Student: How does a small protein grip a site that combines an exposed strand edge, oily patches and scattered acidic side chains? The target is a bacterial DUF2442 domain-containing protein, and the binder is a 63-residue minibinder.

Target sequence: MNWKEWDIISQNEQFWTSYEEKGILKAEYIKDYILELWFEDDYDVSIYELDFSPLLIDDDPGSVFLFLKNKEYFKNVKANHALIWDRPNENVSVDIAPECIRYYCEKYGKVIKEKSKKIITVQYK

Starting binder: PPTLPSDYRGPRIRLFDPDDPSKYYDYAIRGGELWLIAPKDGPPPTRAEFERDKARIFAVLAQ

Tutor: It has to satisfy backbone hydrogen bonds, cover nonpolar surface and accommodate charges all at once. The structures and outcomes here come from predictions, with no affinity measured. Initially, binder R12, R14 and F16 pair through their backbones with target D95, S93 and N91. Binder P11, I13 and the helix residues I57, V60 and L61 cover the patch around target V64 and F67. Each candidate is compared with the parent sequence, the best design so far.

Student: What does F16Y do in the binder's first strand?

Tutor: It leaves predicted binding essentially unchanged, so the parent stays. Tyrosine keeps both the backbone hydrogen bond and the packing with target N91, and its hydroxyl finds no steady partner.

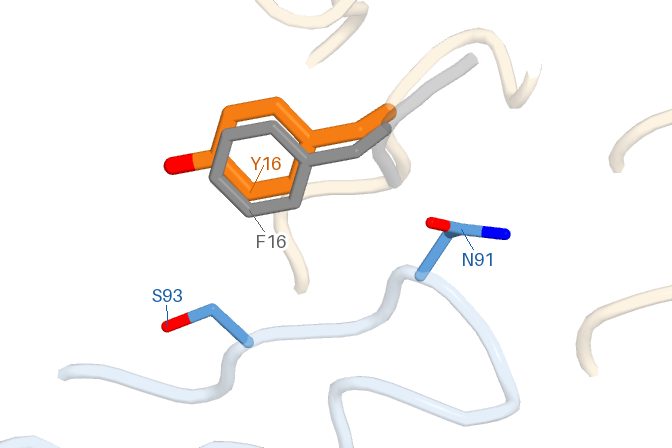
F16Y beside target N91 and S93, with the old side chain gray, the new one orange and target residues blue. Dashes in these pictures mark polar contacts in a single prediction; only those that persist from model to model count as bonds in the text.

Student: And I13V+F16R+D53N?

Tutor: This candidate scores far above the parent and replaces it. The smaller V13 still rests on target V64 and F67. R16 keeps the backbone bond to target N91, while packing on that residue passes to binder L15, which leaves target V92. Helix position 53 has no steady target contact either way, and binder R12 loses its salt bridge to target D95. The added net positive charge may suit this acidic site, but no single mutation can be credited.

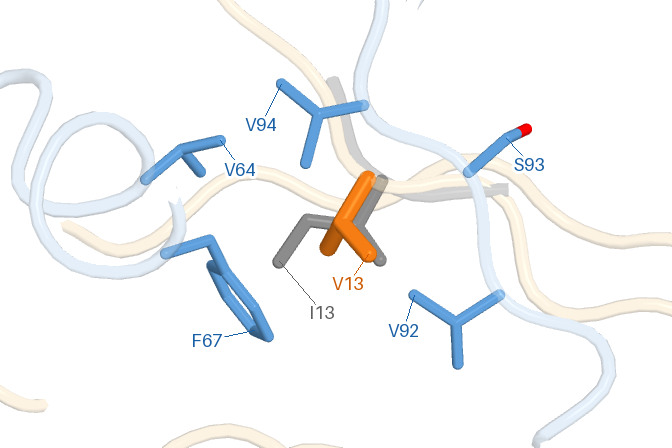
I13V with target V64, F67, V92, S93 and V94.

Student: How about P18L, in the loop after that strand?

Tutor: The calculation strongly disfavors it. Either residue only grazes target N91, yet binder P11, L15 and I57 lose their packing on target V64, N91 and F67, respectively, as other contacts form. Proline's rigidity may hold the neighboring strand in position.

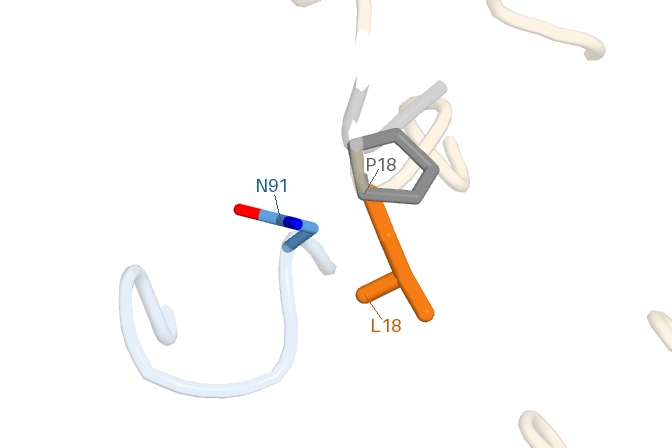
P18L near target N91.

Student: What happens with P11T+R12V+Q63N?

Tutor: It is predicted to weaken binding. In the loop before the strand, T11 keeps target V64 and gains I96 but gives up W3 and F65. V12 retains the backbone bond to target D95 without packing against it, and the binder's terminal residue 63 stays peripheral. Thinner nonpolar coverage could be responsible, though the mutations are not separated.

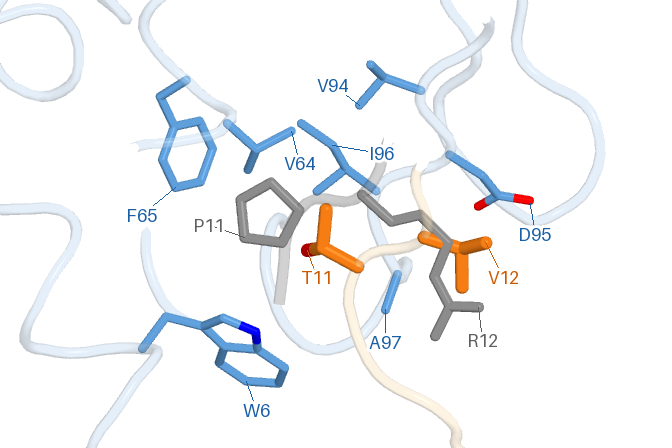
P11T+R12V among target W6, V64, F65, D95 and I96.

Student: And R14K, in the middle of the strand?

Tutor: It scores below the parent. Lysine preserves the backbone bond to target S93 and adds packing and a salt bridge with target D95, while binder R12 stops packing there. The two side chains may compete for one partner, so a new salt bridge need not be a net gain.

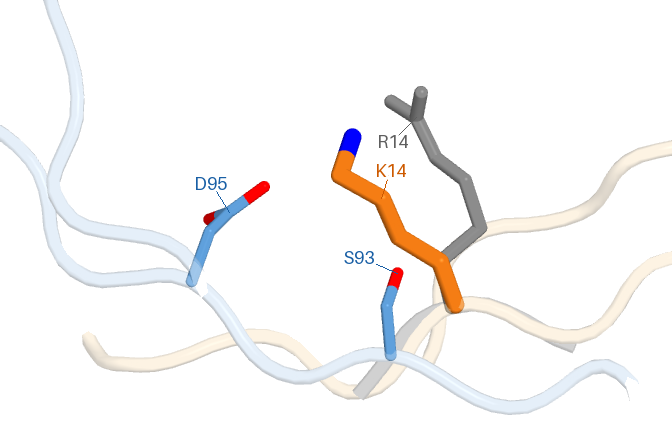
R14K alongside target S93 and D95.

Student: What about R16D?

Tutor: Predicted binding weakens sharply. The backbone bond to target N91 survives, but binder L15 no longer packs on that residue. A carboxylate may be unwelcome near target acids such as E90, although no direct repulsion appears among the contacts.

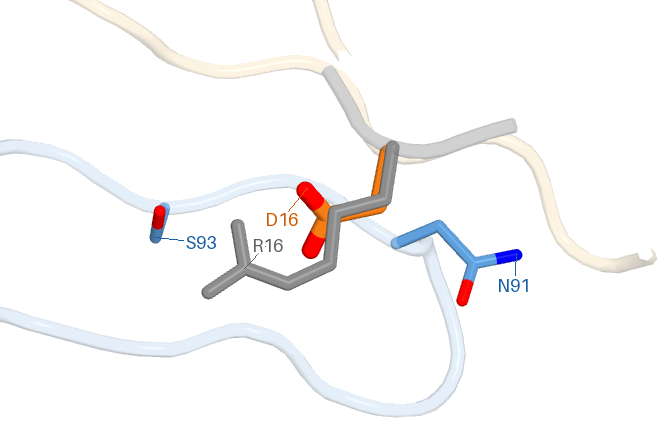
R16D opposite target N91 and S93.

Student: What comes of V60L, in the binder's helix?

Tutor: The calculation disfavors it. Valine nestles against target F67, R87 and E90, whereas leucine trades all three for V92. Binder P11, L15 and I29 also lose contacts, though P11 and V13 find new ones and R12 regains its salt bridge to target D95. The longer side chain probably fits this space less well and nudges the binder into a different seating.

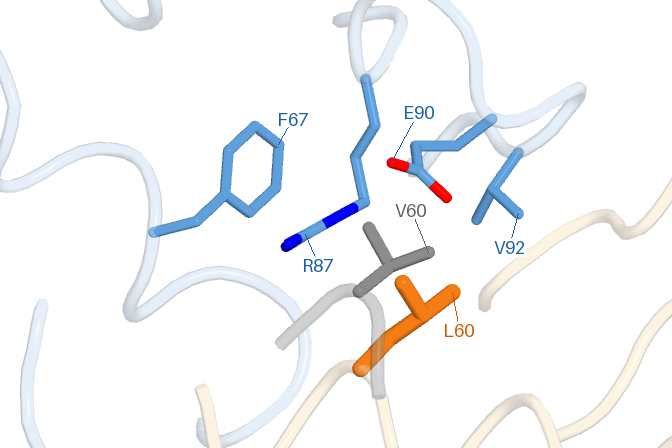
V60L among target F67, R87, E90 and V92.

Student: And R9D, in the loop leading into the first strand?

Tutor: It scores far below the parent. Both residues make a backbone hydrogen bond to target W6 and lie against W6 and W16. But arginine forms a salt bridge with target E99, while aspartate puts a negative charge beside that glutamate. With the other contacts intact, the charge reversal is the likely cause.

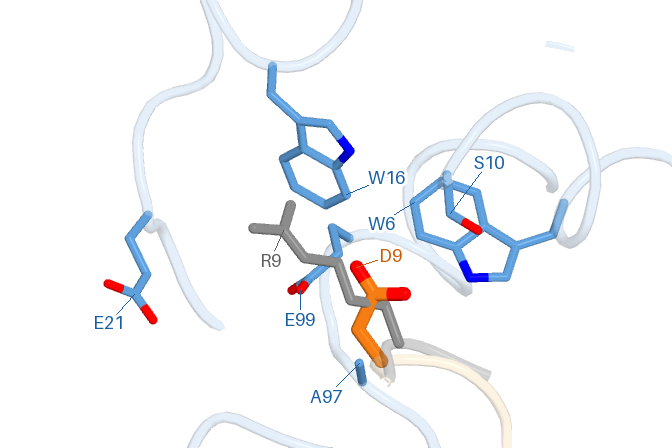
R9D near target W6, W16 and E99.

Student: How does Y8F+R16K+A28V fare?

Tutor: It is predicted to weaken binding greatly. Binder loop residue 8 loses its faint touch on target W3, K16 keeps the backbone bond to target N91, and residue 28, in the binder's second strand, still just brushes target V64. Binder L15 comes away from target N91, but the contacts neither explain so large a drop nor identify its source.

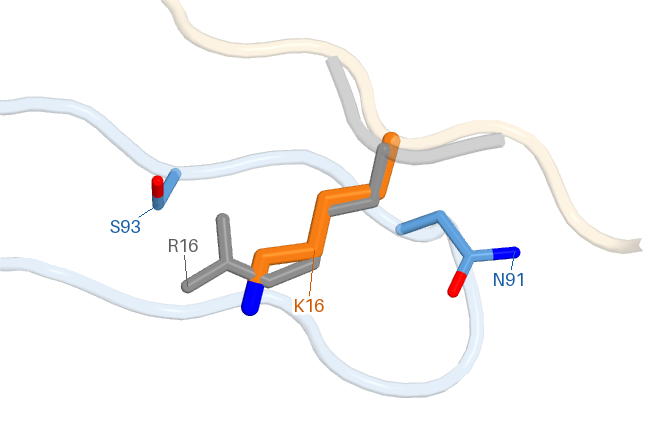
R16K beside target N91 and S93.

Student: What does R9A do?

Tutor: It scores level with the parent, which is retained. Alanine keeps the backbone bond to target W6 and the packing on W16, while giving up the packing on W6 and the salt bridge to E99. That bridge therefore looks dispensable. Aspartate's penalty more likely comes from introducing a negative charge than from removing a positive one.

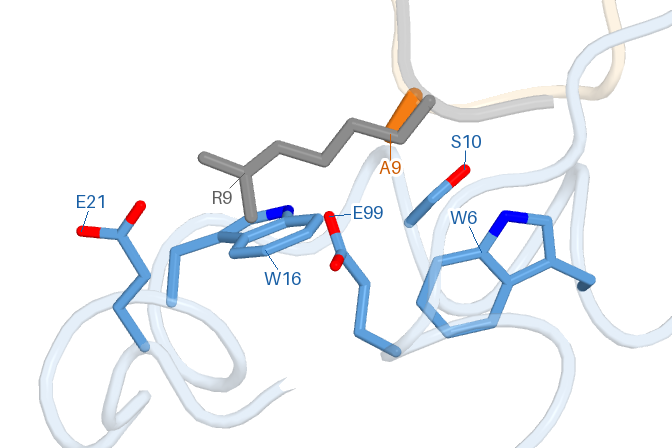
R9A with target W6, S10, W16 and E99.

Student: And R9P?

Tutor: This mutation is predicted to strengthen binding, and the candidate becomes the parent sequence. Proline forgoes the salt bridge to target E99 but keeps the backbone bond to W6 and packs against W6, W16 and now S10. Elsewhere, binder P11 reaches target C100, and binder G31 forms a backbone bond with target G62. Proline rings often sit well against tryptophan, and this one may also stiffen the loop in a useful shape.

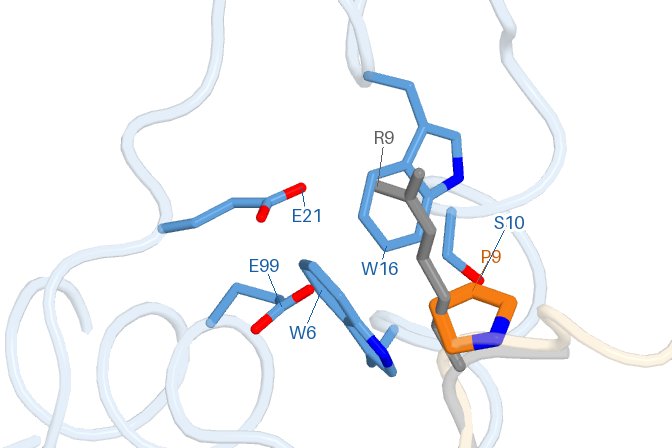
R9P with target W6, S10, W16 and E99.

Student: What about Y8R+R16S+Q63Y?

Tutor: It falls far below the new parent. Binder residue 8 exchanges a hydrogen bond to target D7 for one to the S10 backbone, plus packing on W16. S16 adds a second hydrogen bond to target N91, and Y63 stays at the fringe. Despite these and other gains, binder P9 leaves target S10, V13 leaves target F67, and G31 loses its bond to target G62. Extra polar contacts apparently fail to make up for the altered fit, though no one mutation can be blamed.

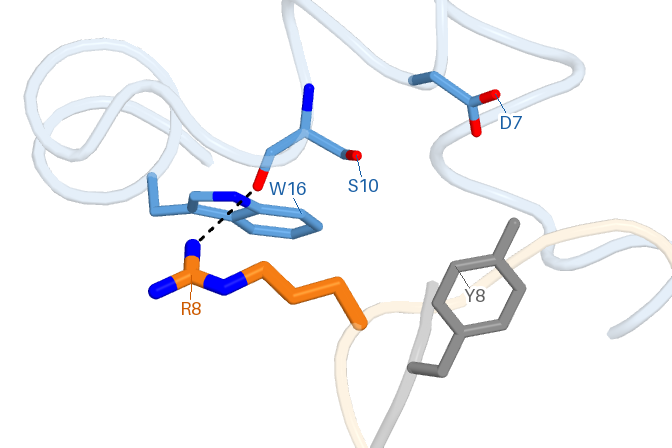
Y8R near target D7, S10 and W16.

Student: How does R12E+R14L+L61V come out?

Tutor: The calculation strongly disfavors it and cannot place the binder with confidence, so its contacts are unknown. In the parent, R12 and R14 pair with target D95 and S93, and L61 covers target L66 and F67. Putting an acid opposite D95, removing another positive charge and shortening a nonpolar anchor could each contribute.

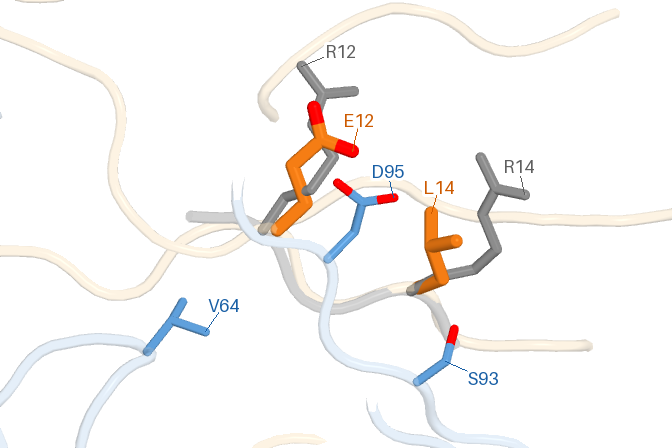
R12E+R14L laid onto the parent's pose, with target V64, S93 and D95.

Student: And G10L+R14K+L15K?

Tutor: It scores far below the parent, again with no reliable bound arrangement. In the parent, loop residue G10 lies lightly against target W6 and D95, R14 pairs with S93, and L15 packs on N91. Leucine may restrict a backbone that needs glycine's freedom, and K15 puts a charge in place of a nonpolar side chain. R14K is disfavored alone in an earlier parent, but its share here is unknown.

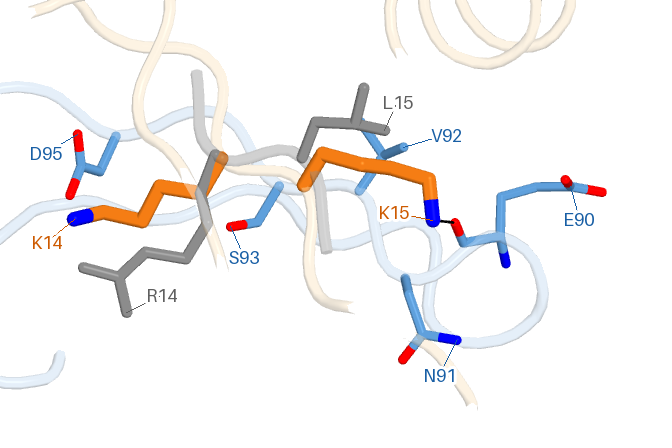
R14K+L15K with target E90, N91, V92, S93 and D95.

Student: What does L61E do, near the end of the helix?

Tutor: Predicted binding is much weaker. Glutamate still lies against target L66 and F67, but now presses a carboxylate onto an oily surface, probably at the cost of shedding water. Binder R56 loses its salt bridge to target E90, P11 leaves target C100, and G31 loses its bond to target G62. New contacts from binder R16 and I29 do not compensate.

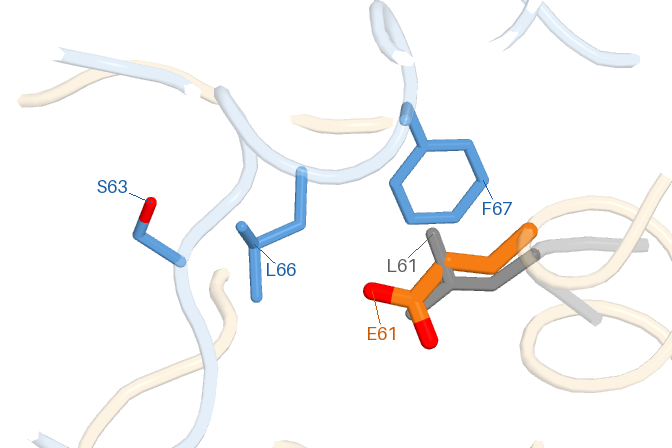
L61E against target S63, L66 and F67.

Student: How about P9I?

Tutor: It scores below the parent. Isoleucine retains the backbone bond to target W6 and the packing on W16, but no longer packs on W6 or S10. Binder G31 also loses its bond to target G62, which binder I29 now touches. Proline's advantage seems to lie in its ring shape and backbone constraint more than in being nonpolar.

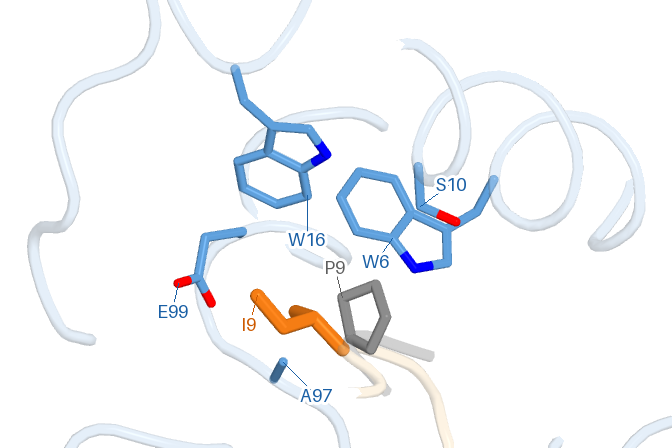
P9I near target W6, S10 and W16.

Student: And A59S, in the helix?

Tutor: The calculation disfavors it. Neither residue has a steady contact with the target. Binder R16 gains a hydrogen bond to target S93, while binder G31 and G32 lose their backbone bonds to the target's P61 and G62 loop. Serine supports a helix less well than alanine, so an indirect effect is plausible, but the contacts do not establish one.

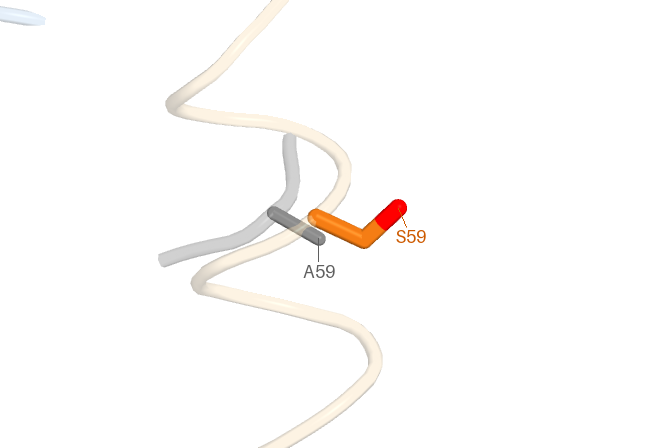
A59S, with no target residue close enough to be drawn.

Student: What happens with R12F?

Tutor: It is predicted to weaken binding. Phenylalanine keeps both the backbone bond and the packing with target D95, and binder R16 gains contacts with target N91 and S93. However, binder P11 leaves target C100, and G31 and G32 lose their backbone bonds to the target. Arginine may complement the acidic surroundings better, even without a steady salt bridge.

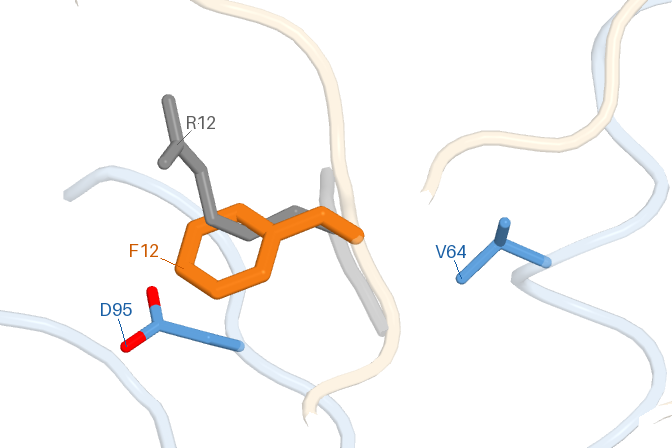
R12F beside target V64 and D95.

Student: And G31V, in the loop after the second strand?

Tutor: It scores far below the parent. Glycine's backbone bond to target G62 gives way to one with target D60, and binder P11 loses its packing on target I96 and C100. Glycine can adopt backbone angles that branched valine tolerates poorly, so the turn probably changes shape and shifts the binder.

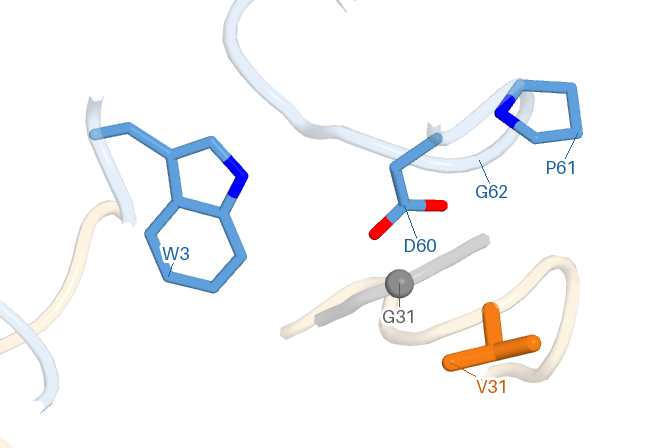
G31V near target W3, D60, P61 and G62.

Student: Which design is best overall?

Tutor: It is the one carrying R9P+I13V+F16R+D53N, which scores far above the starting binder and has a confidently predicted interface.

Final binder: PPTLPSDYPGPRVRLRDPDDPSKYYDYAIRGGELWLIAPKDGPPPTRAEFERNKARIFAVLAQ

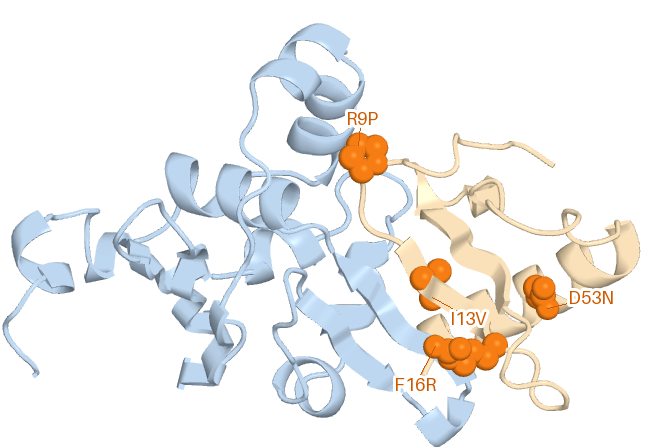
The whole final complex, with the target pale blue, the binder pale orange and side chains that differ from the start as orange spheres.

Student: So what does this target want from a binder?

Tutor: The predictions favor a strand whose positions 12, 14 and 16 pair with target D95, S93 and N91. Arginine occupies all three, scoring above phenylalanine at 12, lysine at 14 and aspartate at 16. Around that strand they favor compact nonpolar side chains: binder P9 against target W6 and W16, P11 against V64, F65, I96 and C100, and V13 against V64 and F67. From the helix, binder I57, V60 and L61 complete the cover over target F67, with valine preferred to leucine at 60. At the rim, binder R30 and R56 pair with target D7 and E90, though neither is tested by mutation.

The predictions also favor keeping residues that appear to set the binder's shape, namely P18, G31 and A59. They disfavor acids at binder positions 9 and 16, near the target's own acids, and at 61, against its oily patch. An added salt bridge or hydrogen bond is not enough to earn a better prediction when the surrounding fit suffers.